# Recognition of a bacterial NADH dehydrogenase by a minibinder

The target, an NADH dehydrogenase from Pseudomonadota, or possibly one domain of it: MSAILDNSKPHLAEIAQLTEKVANLDAQMNDIKTRVPENRVSIILLSGEFDKAIAAFIMANGAIGMGMEVTMYFTFWGCSVIKKGKRLKGKSFPNKMINLMLPGSAKDLPPSKMSFGGLGRKMFNYMMKNNMASLEEQIEIAEEAGVKFQVCAPSLGVMGFDHDEWVVPVDICGVAAMYEVALNARTAYFIS

The starting binder, 63 residues long: DPEMRRIAKKLVAAGREFLDNGGNADTFAAFLKKFAKDNGVSYDYLKSEEFHAEVIAVLYELQ

This is the structural model for those sequences.
């Protein structure tokens, strides 16, 4: 090696050319890396309805089982899916009313169809008991499996939620953080 | 839409009285079912996302 370099002074130009090519290839590789989709699913949940929440978590848990990264972004009515309950203490009148009107938690979500004044949810729970995990169980499975949870920061102000009303660890963030996930995801779903 | 807004305004007013009289999360369902009967709408109508959006809009106009 050293002897070849000593005898190869004309190779200085060749080394410079190769150095520039390596730098260009490195820059191209970095650019490609920013454009290749991550093995990732992004799920946006707007709806606070039981059947839609179940579908969202079936997809999230299925994607985790396929070895994908999963991020779920909850906004507006969707936030009720992962709430601990109805919290009224310390809230203004508008925020108390909003929270009284909304479901308090996953167990309180109405179905999108066949509600029958609340009986439809009980019928769904009964039919699901021996066929699949409950919504509450699927939320726990998702958390334990490493699904990441985002809550829309504007929704806290609009819906009157506190920062600590969630049954799972959440990142309270805006649309920019949601897009950071979604722009490089292989698939993105919007459930409304 | 104008009818939904009218009912939403009535609910907000009734809801203030409900809270002032010691109403809470445990008694709200009964209050809401009575309100539905008194105003000729279904309980499911009052629970719809469309109606909730109208109630939220009314509540924000009070600020």
């Amino acid at each position: 090696m050293s002897a070849i370099l000593d005898n190869s002074k004309p190779h200085l130009a060749e080394i410079a050319q190769l150095t520039e090519k390596v730098a260009n290839l490195d820059a191209q590789m970095n650019d490609i890396k920013t454009r290749v989709p991550e093995n990732r699913v992004s799920i946006i949940l707007l709806s606070g309805e039981f059947d839609k929440a179940i579908a969202a978590f079936i997809m999230a848990n299925g994607a985790i089982g396929m070895g994908m990264e999963v991020t779920m972004y909850f906004t507006f009515w969707g936030c009720s899916v992962i709430k601990k309950g109805k919290r009224l203490k310390g809230k203004s009148f508008p925020n108390k009313m909003i929270n009284l009107m909304l479901p308090g938690s996953a167990k309180d979500l109405p179905p999108s169809k066949m509600s029958f004044g609340g009986l439809g949810r009980k019928m769904f729970n009964y039919m699901m008991k021996n066929n699949m995990a409950s919504l509450e169980e699927q939320i726990e499975i998702a958390e334990e499996a490493g699904v990441k949870f985002q809550v829309c920061a504007p929704s806290l102000g609009v819906m009157g939620f506190d920062h600590d009303e969630w049954v799972v660890p959440v990142d309270i963030c805006g649309v920019a953080a949601m897009y950071e996930v979604a722009l490089n995801a292989r698939t993105a779903y919007f459930i409304s | 839409d104008p009818e939904m807004r009218r009912i939403a305004k009535k609910l907000v007013a009734a809801g203030r009285e409900f809270l002032d009289n010691g109403g809470n999360a445990d008694t709200f369902a009964a209050f809401l079912k009575k309100f539905a009967k008194d105003n000729g709408v279904s309980y499911d109508y009052l629970k719809s996302e469309e109606f909730h959006a109208e109630v939220i809009a009314v509540l924000y106009e009070l600020q």

The site centers on a target helix bearing Phe93, Met97, Ile98, Leu100 and Met101, with Trp77 and loops around Gly48, Lys86 and Gly117 nearby. Binder helices 1, 2 and 4 cover the hydrophobic side chains, while helix 3 meets the Gly117 loop.

Every structure and effect on binding described here comes from computation rather than experiment. Each mutant carries replacements in the binder and is compared with its parent, the best design so far.

## 1. Val12→Arg, Leu32→Ile, Asp44→Leu, Leu46→Glu

This mutant is strongly disfavored by the calculation. No reliable complex emerges, so explanations are inferences. Leucine cannot make the side-chain hydrogen bond from Asp44 to target Ser115, and charges replace nonpolar groups near target Phe93 and Met101.

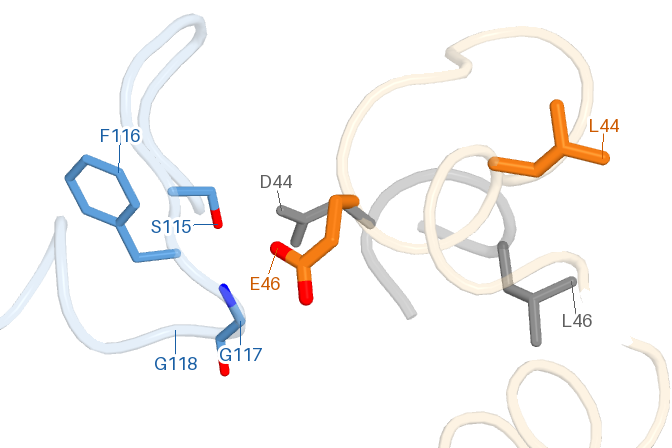
Asp44→Leu and Leu46→Glu overlaid on the earlier pose near target Ser115 to Gly118, with old side chains gray, new ones orange and target residues blue. Only one of the repeated predictions is pictured each time, with dashes for its possible hydrogen bonds; the description keeps to bonds found in a majority of the models.

## 2. Arg16→Val, Leu19→Gln, Phe28→Asn

Predicted binding is much weaker, and the binder's placement is uncertain. In the parent, binder Arg16, Leu19 and Phe28 together cover target Phe93, Lys96, Met97, Leu100 and Met101. Polar amides probably suit this largely oily surface poorly.

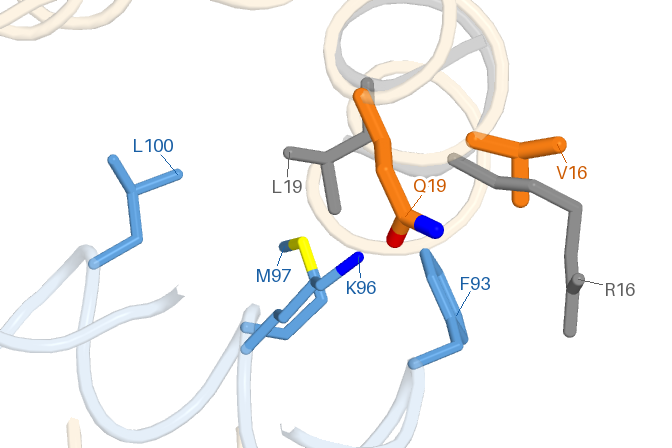
Leu19→Gln and Arg16→Val beside target Phe93, Lys96, Met97 and Leu100.

## 3. Gly15→Ile

The predicted effect is negative. Glycine in helix 1 only grazes target Phe93 and Met97. Isoleucine packs against Met97, but the binder shifts, and its Leu11, Phe18 and Leu19 each lose a contact. The added bulk seems to hold its neighbors off the target.

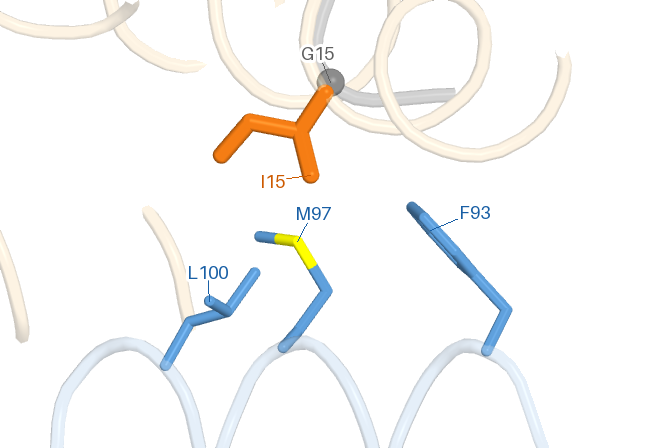
Gly15→Ile near target Phe93, Met97 and Leu100, with the old binder overlaid on the new pose.

## 4. Gly15→Arg, Ile56→Tyr, Leu59→Val

These replacements are expected to hurt greatly, and they yield no dependable pose. Binder Ile56 originally rests on target Ile98 and Met159, and Leu59 on target Phe93, Pro94, Met97 and Ile98. Resizing both may spoil the fit of helix 4, while arginine may crowd position 15.

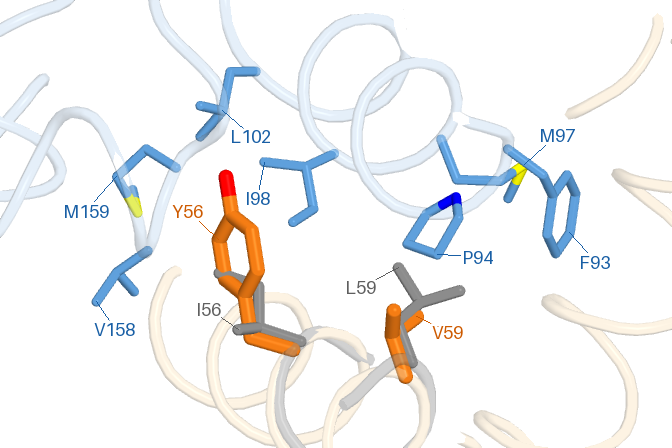
Ile56→Tyr and Leu59→Val overlaid on the earlier pose near target Phe93, Met97, Ile98 and Met159.

## 5. Glu49→Gln

This replacement is computed to be favorable and is carried forward. Binder Glu49, in helix 4, lies near the target's own Glu49. Glutamine keeps the hydrogen bond to the target Gly48 backbone and the packing on target Trp77, so relief of charge repulsion is a plausible cause. Nearby, binder His52 gains a hydrogen bond to Trp77 and loses one to the target Met101 backbone.

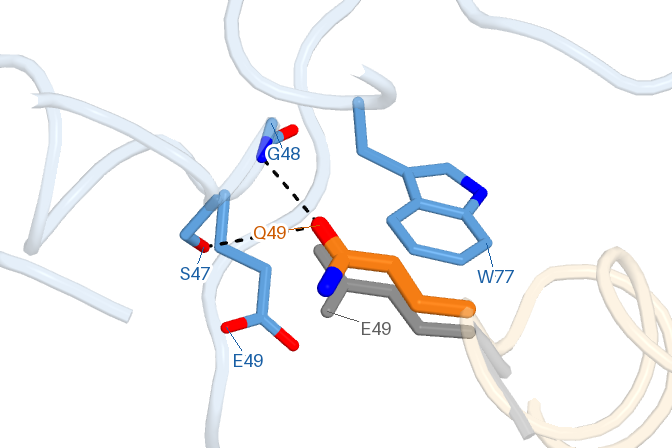
Glu49→Gln beside target Ser47, Gly48, Glu49 and Trp77.

## 6. Leu19→Asp, Lys47→Met, His52→Tyr

The calculation heavily disfavors this mutant and cannot place it with confidence. Aspartate brings charge to where Leu19 meets target Phe93 and Leu100, and tyrosine may disrupt the hydrogen bonds from His52 to target Trp77 and Ile98. Any benefit from removing a positive charge near target Lys86 is hidden.

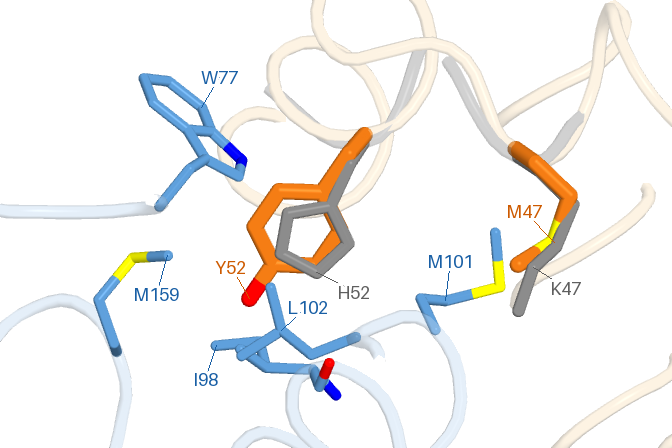
His52→Tyr and Lys47→Met overlaid on the earlier pose near target Trp77, Ile98, Met101 and Leu102.

## 7. Leu11→Tyr, Asn24→Asp, Leu59→Tyr

Predicted binding is weaker. Binder position 11 keeps its partners and position 24 stays peripheral, but Tyr59 lacks the leucine's contact with target Phe93. Binder Val12 also leaves that ring, so poorer coverage of Phe93 may outweigh packing gained elsewhere.

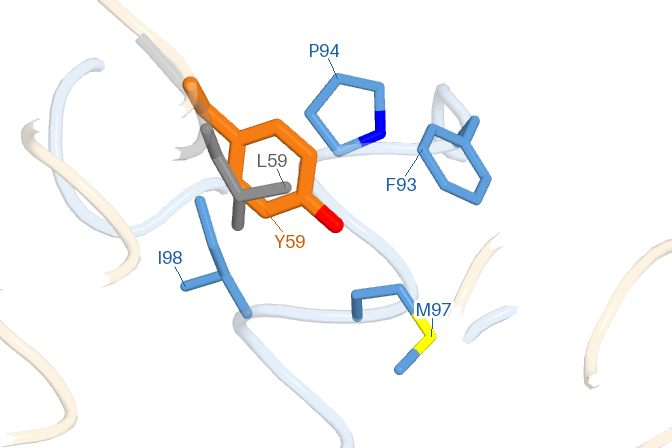
Leu59→Tyr against target Phe93, Pro94, Met97 and Ile98.

## 8. Ala25→Glu, Lys33→Arg, Gln49→Glu

The predicted effect is positive, making this the best design so far. Binder Glu25 extends from its loop to target Leu88 as well as Lys86, whose charge it complements. Arg33 in helix 2 hydrogen-bonds to the target Gly117 backbone, whereas lysine has no stable partner. These gains may outweigh the repulsion restored by undoing Glu49→Gln, although no replacement is isolated.

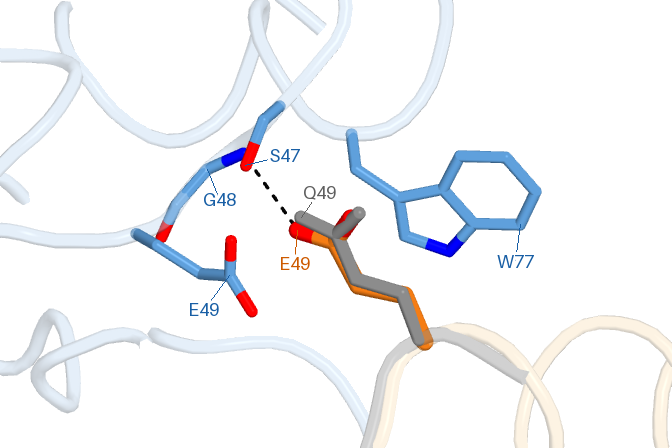
Gln49→Glu beside target Ser47, Gly48, Glu49 and Trp77.

## 9. Val12→Ile

Predicted binding is essentially unchanged, and valine stays. Either side chain rests on target Phe93. The extra carbon finds no new partner, and binder Leu59 loses its contact with that ring.

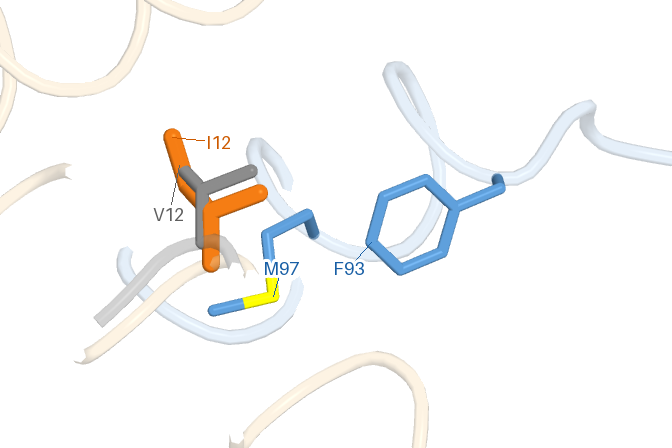
Val12→Ile beside target Phe93 and Met97.

## 10. Val12→Asp, Arg16→Phe, Phe28→Ala, Arg33→Ala

This combination is computed to be unfavorable. Binder Phe28 spans target Met97, Leu100 and Met101, while alanine touches only target Lys86. Binder Asp12 leaves target Phe93, although Phe16 still meets it, and Ala33 cannot bond to target Gly117. Both packing and polar losses probably contribute.

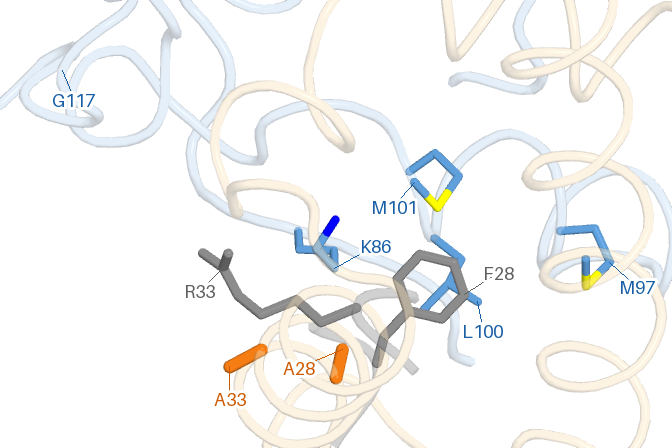
Phe28→Ala and Arg33→Ala with target Lys86, Met97, Leu100, Met101 and Gly117.

## 11. Lys47→Thr

The predicted effect is neutral, so lysine is retained. Threonine removes a like charge near target Lys86 but makes no lasting contact, suggesting that this repulsion costs little.

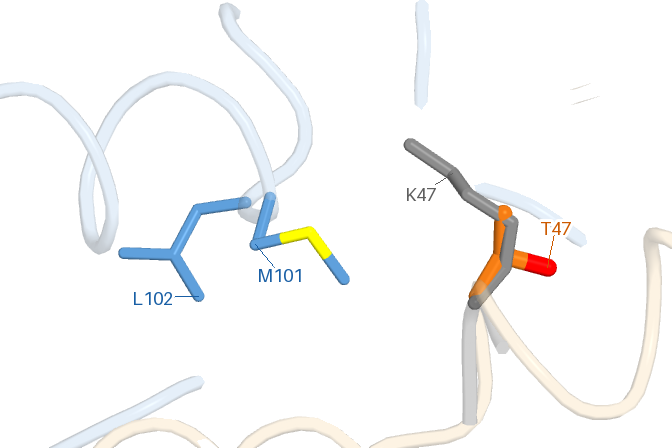
Lys47→Thr near target Met101 and Leu102.

## 12. Arg16→Val, Phe28→Val, Arg33→Thr, Asp44→Gln

Predicted binding is far weaker. Binder Val16 still meets target Phe93, but Val28 falls short of target Met97 and Met101. Binder positions 33 and 44 also give up their hydrogen bonds to the target backbone at Phe116 and Gly117, which likely loosens a second part of the interface.

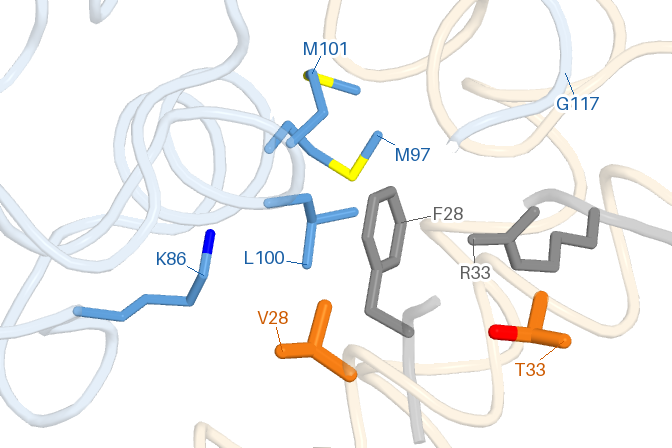
Phe28→Val and Arg33→Thr with target Lys86, Met97, Leu100, Met101 and Gly117.

## 13. Glu25→Ala, Arg33→Lys, Asp44→Ser

This mutant is disfavored by the calculation. Alanine no longer reaches target Leu88, neither lysine nor serine holds the target Gly117 loop, and the binder moves. Because binder Phe28 is unchanged, the result suggests that these outer contacts matter in themselves.

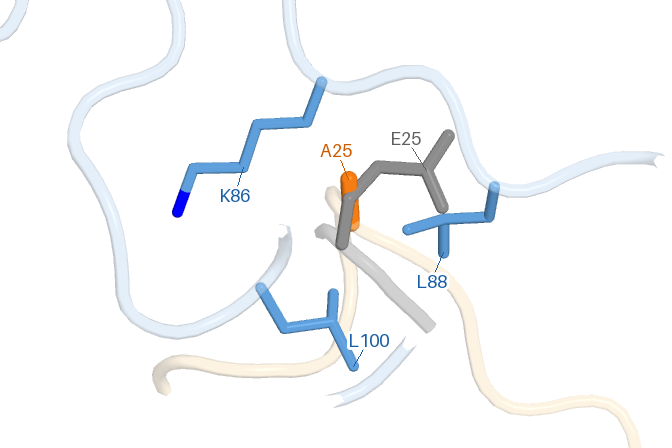
Glu25→Ala beside target Lys86, Leu88 and Leu100.

## 14. His52→Thr, Glu54→Lys, Val55→Ile, Tyr60→Gln

Together these replacements are expected to help, and all four are kept. In binder helix 4, Thr52 preserves the hydrogen bond to target Trp77, and Ile55 packs against target Met101, which valine only brushes. Binder Leu32 now joins it there. Lys54 has no stable target partner, and Gln60 gives up tyrosine's hydrogen bonds to the backbone of target Gly157 and Val158. Better enclosure of Met101 may explain the gain, but the credit cannot be divided.

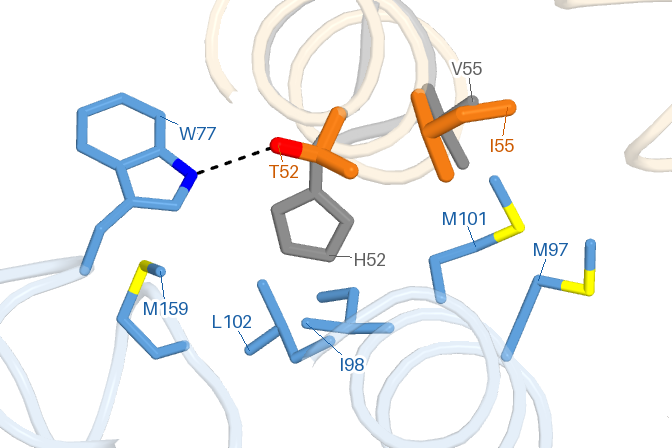
His52→Thr and Val55→Ile near target Trp77, Met97, Met101 and Leu102.

## 15. Glu49→Val, Ala53→Leu, Leu59→Trp

The predicted effect is strongly negative, with no trustworthy model of the complex. Valine cannot reproduce the hydrogen bonds from binder Glu49 to target Ser47 and Gly48. The larger leucine and tryptophan may crowd target Trp77 and the Phe93 patch, respectively.

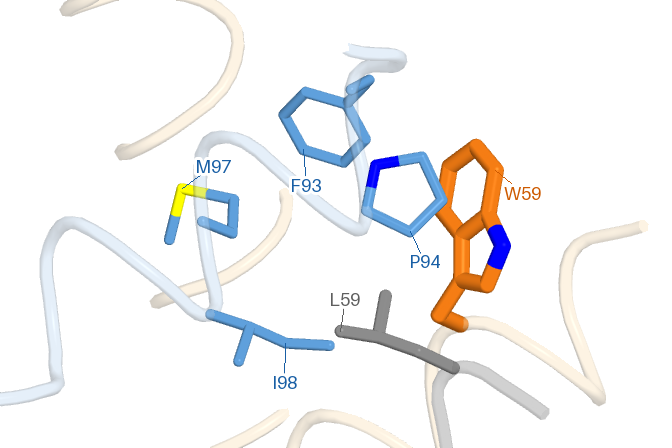
Leu59→Trp against target Phe93, Pro94, Met97 and Ile98.

## 16. Phe28→Val, Glu49→Phe, Ile55→Glu

This mutant is computed to be highly unfavorable, and its pose is unresolved. Of two binder side chains covering target Met101, one shrinks and the other becomes charged, probably a poor match for methionine. Phenylalanine also lacks a side-chain group to hydrogen-bond with target Ser47 and Gly48.

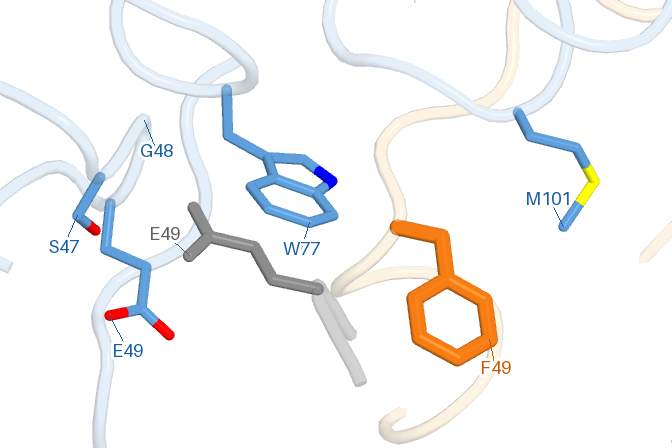
Glu49→Phe overlaid on the earlier pose near target Ser47, Gly48, Glu49, Trp77 and Met101.

## 17. Tyr43→Leu

This replacement is expected to hurt. Tyrosine in helix 3 only skims target Gly117, and leucine makes no persistent contact, so direct packing explains little. The effect may be indirect, since binder Arg33 loses its hydrogen bond to Gly117 and binder Phe18 and Glu25 lose some packing.

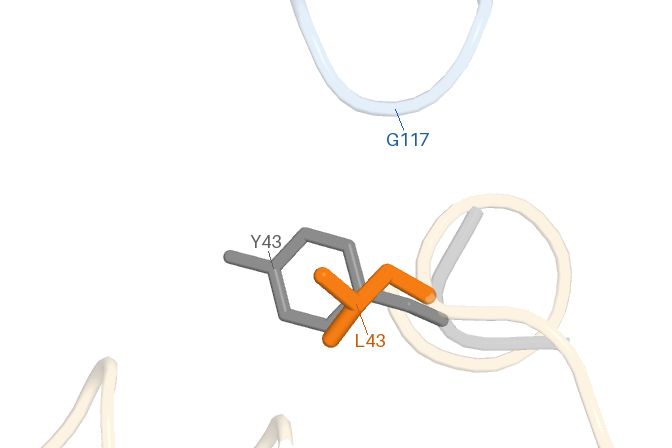
Tyr43→Leu near target Gly117.

## The resulting design and the target's preferences

Mutant 14 is the best overall, with predicted binding much stronger than at the start and a confidently modelled interface. It carries Ala25→Glu, Lys33→Arg, His52→Thr, Glu54→Lys, Val55→Ile and Tyr60→Gln.

Its sequence: DPEMRRIAKKLVAAGREFLDNGGNEDTFAAFLRKFAKDNGVSYDYLKSEEFTAKIIAVLQELQ

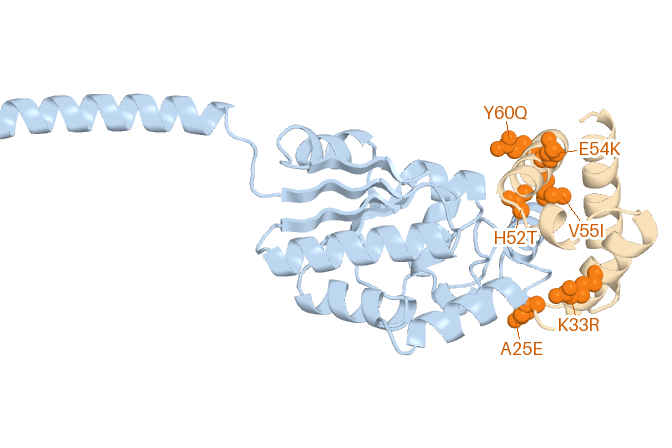
The final complex, with the target pale blue, the binder pale orange and side chains that differ from the start as orange spheres.

The predictions favor a hydrophobic cover for the target helix. Binder Leu11, Phe28, Leu32, Phe51 and Ile55 surround target Met101, while binder Val12, Leu19, Ile56 and Leu59 cover the surface around target Phe93 and Ile98.

At the rim they favor polar side chains with suitable reach: binder Arg33 and Asp44 for the backbone of the target Gly117 loop, with Tyr43 alongside, and Glu25 for target Lys86 and Leu88. Near target Gly48 and Trp77, hydrogen-bonding residues fit, namely glutamate or glutamine at binder position 49 and threonine or histidine at 52. Glutamine is preferred at 49 in the only isolated comparison, but is untested in the final design.

The calculation disfavors isoleucine at binder position 15 and leucine at 43. Less certainly, because the evidence comes from combined replacements, it argues against shrinking Phe28, placing aromatic rings at 59 or nonpolar groups at 49, and adding charge to the hydrophobic face.